Designing a nanobody against bacterial aldehyde-alcohol dehydrogenase

The target sequence, from a bacterial aldehyde-alcohol dehydrogenase: MDMPKSLCAFGGLDAVTHALEAYVSVLASEFSDGQALQALKLLKENLPASYNEGSKNPVARERVHSAATIAGIAFANAFLGVCHSMAHKLGSQFHIPHGLANALLISNVIRYNANDNPTKQTAFSQYDRPQARRRYAEIADHLGLSAPGDRTAAKIEKLLAWLESLKAELGIPKSIREAGVQEADFLAHVDKLSEDAFDDQCTGANPRYPLISELKQILLDTYYGREYSEGQTTAKTEAVAAPKAEKKAKKSA

The starting nanobody: QVQLVESGGGVVQPGRSLRLSCAASGFNIRWFDMGWYRQAPGKQRELVASIDGMGDETYYADSVKGRFTISRDNSKNTMYLQMNSLKPEDTAVYYCAKDPDGPLYLGDAVWGQGTQVTVSS

The site draws mainly on three stretches of the target. Near the N terminus, Pro4 leads into a helix carrying Lys5, Ser6, Leu7, Ala9 and Phe10. A loop from His95 to Pro97 runs into helical His98 and Leu100. The third stretch, from Leu170 to Val181, mixes helix and loop. Together they offer nonpolar side chains, a few charges and backbone groups that can form hydrogen bonds.

All structures here are computed, and every statement about binding comes from a prediction of interface quality, not a measurement. Each trial edits the best nanobody so far, called the incumbent, in its binding loops, CDR1 to CDR3. Residues are numbered sequentially along each chain shown. The starting nanobody has no reliably predicted position on the target.

Trial 1. What does the all-aromatic set Asp33→Tyr/Met54→Tyr/Tyr105→Phe do? Result: Predicted binding is essentially unchanged, and the starting design remains the incumbent. Neither version can be placed on the target with confidence, so there are no contacts to compare.

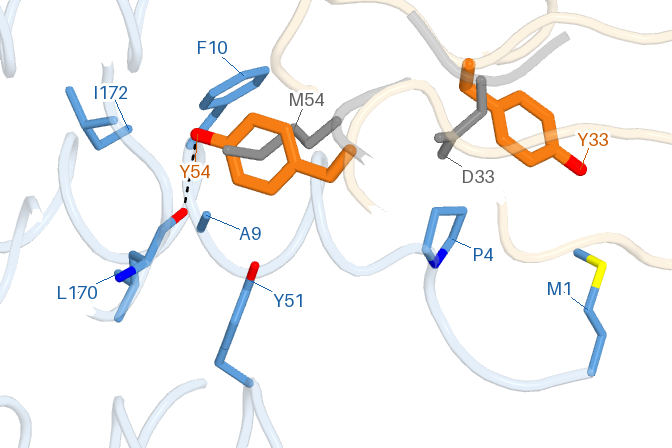
Met54→Tyr and Asp33→Tyr with target Pro4, Ala9, Phe10 and Leu170, showing old side chains in gray, new ones in orange and target residues in blue. The close-ups each come from a single predicted structure, whose polar contacts are dashed; the description keeps to bonds found in a majority of the models.

Trial 2. Does lengthening a CDR1 amide with Asn28→Gln matter? Result: The edit is predicted to boost binding and is carried forward. The nanobody now takes up a credible position, with its Gln28 resting against target Gly180. The extra methylene may help the side chain reach that loop, though there is no dependable earlier pose to check this against.

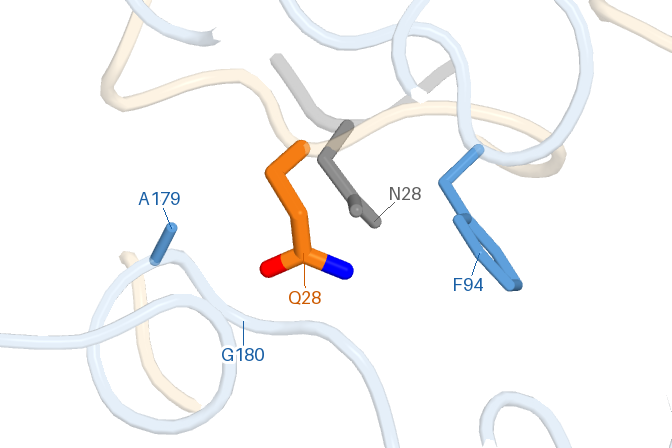
Asn28→Gln with target Phe94, Ala179 and Gly180.

Trial 3. How does Asp33→Tyr/Met54→Leu fare? Result: Predicted affinity rises, and both edits join the incumbent. Tyr33 lies against target Pro4 as the aspartate did, but gives up a hydrogen bond to target Ser6. Leu54 keeps methionine's contacts with target Ser6 and Phe10 while trading Ala9 and Gly171 for Lys5. Meanwhile, the nanobody's unedited Asp52 meets target Lys5 and hydrogen-bonds to the side chain and backbone of Ser6. A carboxylate suits the exposed amides at the start of a helix, so this rearrangement may explain the gain, but neither edit can be credited alone.

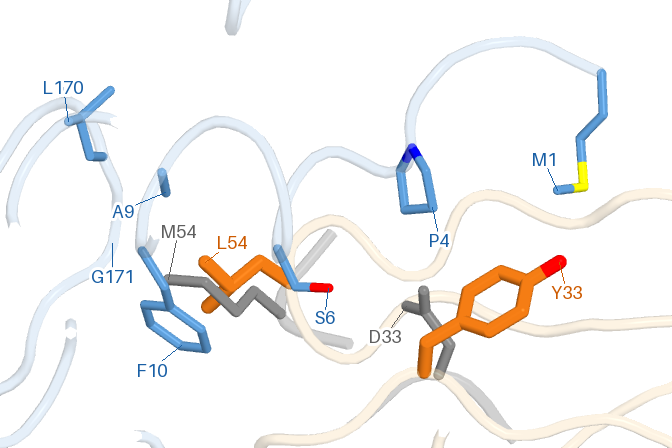
Met54→Leu and Asp33→Tyr with target Pro4, Ser6, Ala9, Phe10 and Gly171.

Trial 4. What happens when Leu106→Phe puts another ring in CDR3? Result: The edit is predicted to be tolerated, with no clear gain, and the incumbent stays. Leucine and phenylalanine both merely graze target His98, so the larger side chain appears to find little extra surface in this pose.

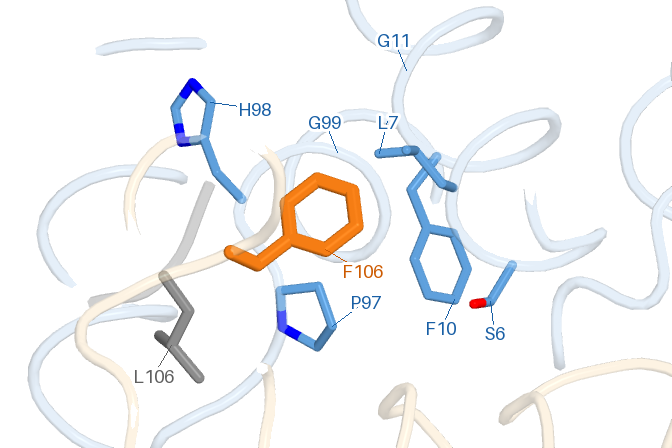
Leu106→Phe, with the old binder overlaid on the new pose, beside target Leu7, Phe10, Pro97 and His98.

Trial 5. What comes of exchanging aromatic residues with Trp31→Tyr/Tyr59→Trp? Result: The predicted loss is large, and the pair is dropped. In the incumbent, Trp31 nestles among target Pro97, Leu100, Pro173 and Ala179 and hydrogen-bonds to the Ala179 backbone, while the nanobody's Tyr59 has no lasting contact. The variant cannot be positioned reliably. Losing the indole is the likelier cause, since tyrosine has a smaller ring and a differently placed donor, but Trp59 may contribute.

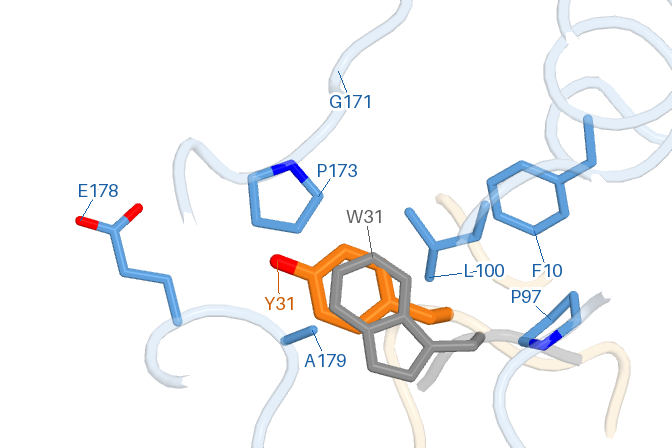
Trp31→Tyr with target Phe10, Pro97, Leu100, Pro173 and Ala179.

Trial 6. What if Gly26→Pro/Pro103→Ser adds a proline to CDR1 and takes one from CDR3? Result: The predicted effect is positive, and both edits are kept. Pro26 sits against target His95, which glycine only brushed. Ser103 lightly touches target Leu7, where proline had no consistent partner. Elsewhere, the nanobody's Gln28 gains hydrogen bonds to the target backbone at Ala179 and Gly180, and its Tyr105 reaches target Asp14. A stiffer CDR1 with more contact surface could be responsible, as could a more flexible CDR3.

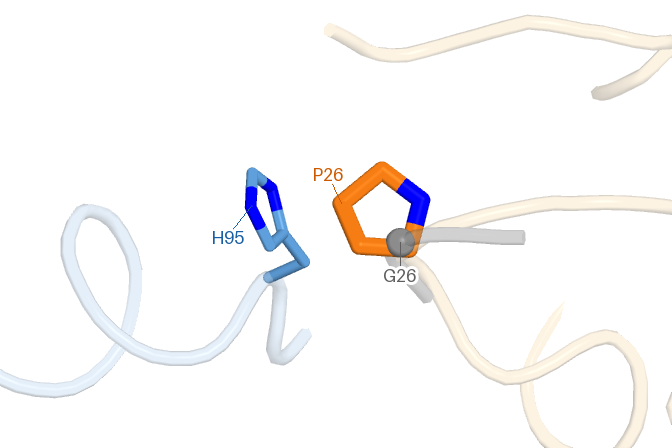
Gly26→Pro with target His95.

Trial 7. How does the interface respond to Trp31→Phe/Gly55→Ala? Result: The pair is predicted to diminish binding and is set aside. Phe31 keeps tryptophan's nonpolar partners and adds target Phe10, but it has no side-chain donor for the backbone of target Ala179. Ala55 picks up target Lys5 as the nanobody's Leu54 lets go of it. The missing hydrogen bond is a plausible cause, suggesting that nonpolar contact alone does not replace the indole, although the edits are not tested separately.

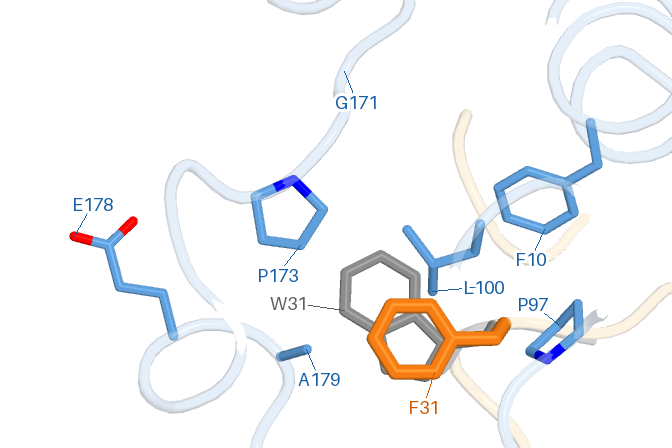
Trp31→Phe with target Phe10, Pro97, Leu100, Pro173 and Ala179.

Trial 8. What is the effect of Asp52→Trp/Gly53→Thr/Tyr105→Thr? Result: Predicted affinity falls sharply, and the incumbent stands. Its Asp52 fits against target Pro4, Lys5 and Ser6, hydrogen-bonding to the Lys5 and Ser6 backbone and the Ser6 hydroxyl, while its Gly53 skims Ser6. Its Tyr105 covers target Leu7, Gly11 and Asp14 and shares a backbone hydrogen bond with target His98. The variant has no trustworthy placement. Tryptophan cannot accept hydrogen bonds as aspartate does, Thr53 may crowd the helix, and Thr105 offers less surface, so any of them could be at fault.

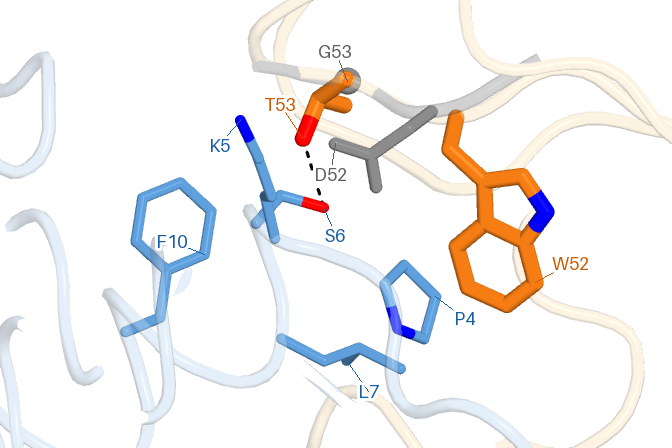
Asp52→Trp and Gly53→Thr with target Pro4, Lys5, Ser6, Leu7 and Phe10.

Trial 9. Where does Gly55→Ser/Glu57→Asp/Leu106→Phe lead? Result: The combination is predicted to be advantageous and becomes the incumbent. Asp57 forms a salt bridge with target Lys5, which the longer glutamate simply leaned on. Ser55, unlike glycine, also meets that lysine, while the nanobody's Leu54 releases it. In the outgoing incumbent, Leu106 lies against target Phe10 and Pro97, and Phe106 extends this to Ser6 and Leu7. Since Leu106→Phe alone is neutral in trial 4, charge pairing is an appealing explanation, but the ring now has different neighbors and may also help.

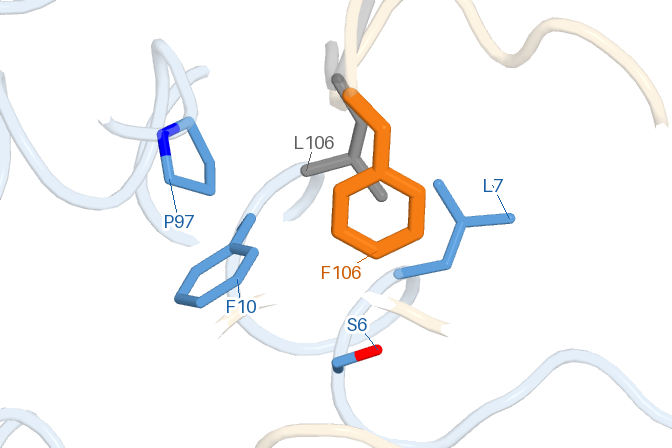
Leu106→Phe with target Ser6, Leu7, Phe10 and Pro97.

Trial 10. What does redistributing polarity in CDR3 with Asp99→Val/Leu104→Ser do? Result: The predicted effect is about neutral, so neither edit is adopted here. Val99 just reaches target Leu7, whereas Asp99 has no stable partner, nor does either residue at 104. The nanobody's Asp101 gains contact with target Pro97 and a hydrogen bond to the His98 backbone, and its Ser103 meets His98. However, its Tyr105 loses target Gly11, and its Phe106 loses target Leu7 and Phe10. These shifts may cancel out.

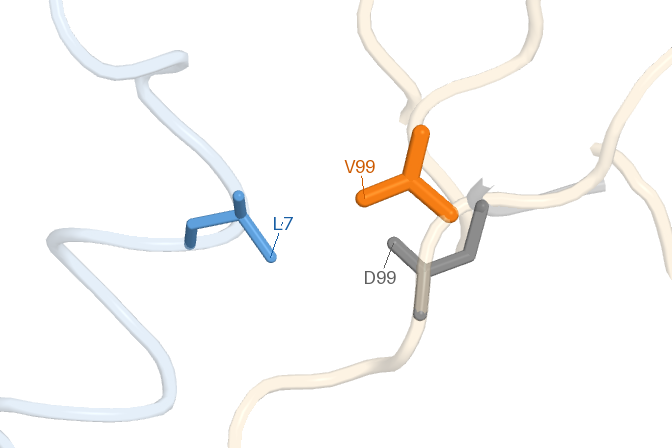
Asp99→Val with target Leu7.

Trial 11. How about Asp56→Gly/Asp99→Val/Pro100→Lys/Ala109→Phe? Result: There is a predicted gain, and all four edits go forward. Of these positions, only 99 engages the target, with valine now settled against Leu7, a natural nonpolar pairing. The nanobody's Phe27, Tyr105 and Phe106 lose their packing against target His95, Gly11 and Phe10, respectively, so contacts alone do not explain the result. Val99 also appears in the neutral trial 10, and loop shape or the more positive net charge may matter here.

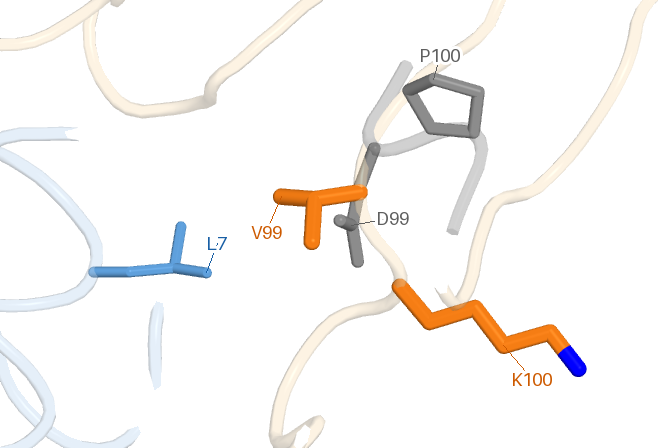
Asp99→Val and Pro100→Lys with target Leu7.

Trial 12. What follows from Trp31→Lys/Ser55→Tyr? Result: The pair is predicted to be severely damaging and is discarded. The incumbent's Trp31 holds its nonpolar patch and its bond to the target Ala179 backbone, and its Ser55 touches target Lys5. The variant no longer has a convincing pose. Placing a charged lysine among the target's prolines and Leu100 is probably costly, and the bulk of Tyr55 could add to the problem.

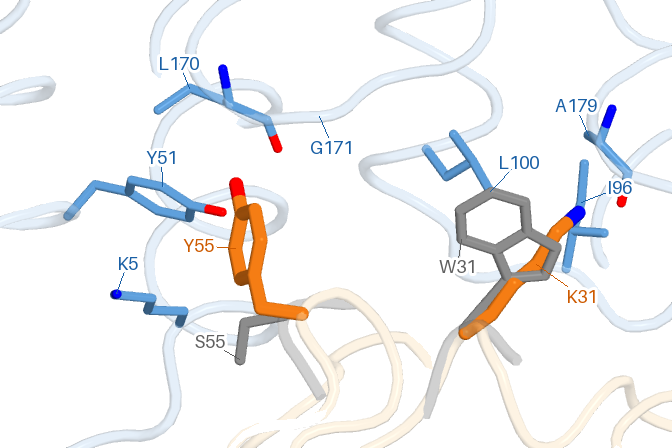
Trp31→Lys and Ser55→Tyr, overlaid on the earlier design's pose, with target Lys5, Tyr51, Leu100 and Ala179.

Trial 13. Does Phe27→Ala/Ser55→Gln make a difference? Result: The predicted effect is negative, and the incumbent is retained. Either residue at 27 makes only glancing contact with target His95. Gln55 exchanges serine's contact with target Lys5 for a hydrogen bond to target Tyr51. The nanobody's Gln28 bonds to the target Phe94 backbone but loses its Ala179 bond and Gly180 packing. Its Asp52 gains a bond to the target Lys5 backbone but no longer packs against Ser6. The new hydrogen bonds apparently do not repay the losses, and Phe27 may have been supporting the shape of CDR1.

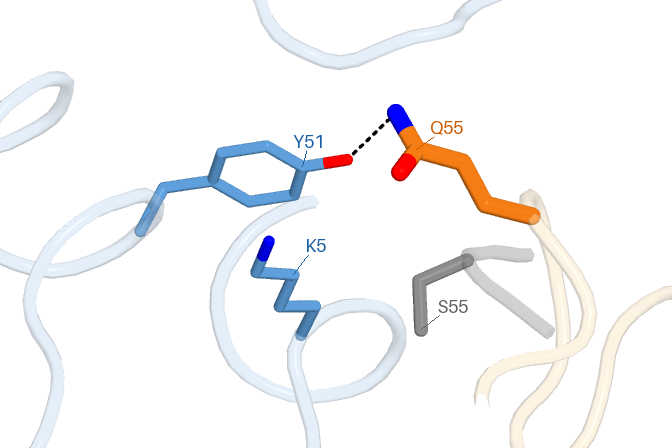
Ser55→Gln with target Lys5 and Tyr51.

Trial 14. How does the design take Pro26→Leu/Phe32→Arg/Asp101→Met? Result: Predicted affinity falls steeply, and none of the edits is kept. Leu26 replaces proline's packing on target His95 with a hydrogen bond from its own backbone. Arg32 still lies against target Pro97, but brings a charge to a nonpolar ring. Met101 loses aspartate's bond to the target His98 backbone and finds no steady substitute. The nanobody's Gln28 again shifts from target Ala179 and Gly180 to Phe94, and its Asp52 loses target Pro4. The damage may be spread across the interface.

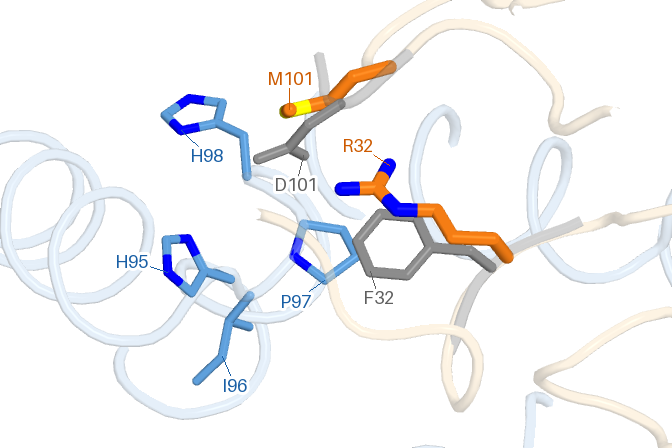
Phe32→Arg and Asp101→Met with target His95, Ile96, Pro97 and His98.

Trial 15. What do the smaller side chains of Phe32→Val/Tyr33→Asn bring? Result: They are predicted to diminish binding greatly, and the incumbent stays. Phe32 rests on target Pro97, whereas Val32 only grazes it and target Ser6. Asn33 keeps tyrosine's contact with target Pro4, but the nanobody's Asp52 loses Pro4 and its Val99 loses target Leu7. Aromatic faces pair well with proline rings, so removing both may loosen the surrounding fit.

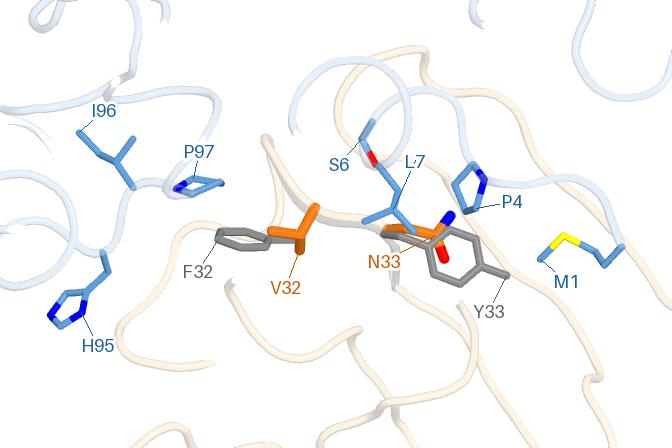
Tyr33→Asn and Phe32→Val with target Pro4, Ser6, Leu7 and Pro97.

The best design overall comes from trial 11, with a large predicted gain over the start. It carries Gly26→Pro/Asn28→Gln/Asp33→Tyr/Met54→Leu/Gly55→Ser/Asp56→Gly/Glu57→Asp/Asp99→Val/Pro100→Lys/Pro103→Ser/Leu106→Phe/Ala109→Phe, and its interface is modelled with confidence.

Its sequence: QVQLVESGGGVVQPGRSLRLSCAASPFQIRWFYMGWYRQAPGKQRELVASIDGLSGDTYYADSVKGRFTISRDNSKNTMYLQMNSLKPEDTAVYYCAKVKDGSLYFGDFVWGQGTQVTVSS

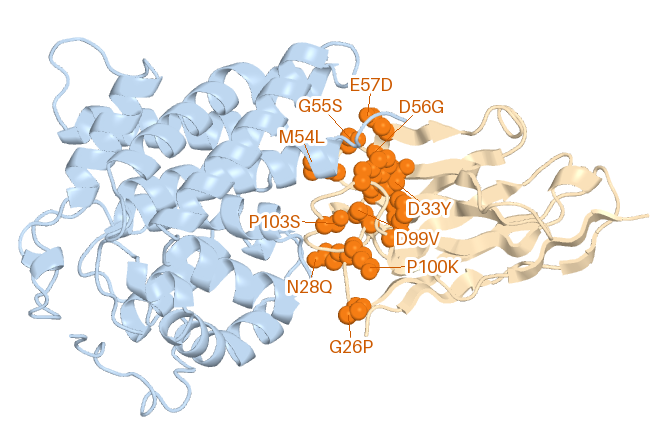
The final complex, with the target in pale blue, the nanobody in pale orange and side chains that differ from the start as orange spheres.

What does this target want from a binder? In CDR1, the predictions favor tryptophan at 31, covering target Pro97, Leu100 and Pro173 while hydrogen-bonding to the Ala179 backbone. They also favor aromatic rings at 32 and 33 against target Pro97 and Pro4, proline at 26 against target His95, and glutamine at 28 reaching target Ala179 and Gly180. Only the glutamine's benefit is isolated by a single edit, so the other preferences are inferred from combinations.

In CDR2, the favored arrangement has Asp52 hydrogen-bonding to target Ser6, Leu54 against target Phe10, and a small Ser55 and acidic Asp57 at target Lys5. In CDR3, nonpolar Val99 and Phe106 meet target Leu7, and Asp101 bonds to the target His98 backbone.

The predictions argue against replacing the nanobody's Trp31, even with another aromatic, against removing the rings at 32 and 33, and against swapping the aspartates at 52 and 101 for large nonpolar side chains. They also suggest that a new contact is worth little if it displaces established ones.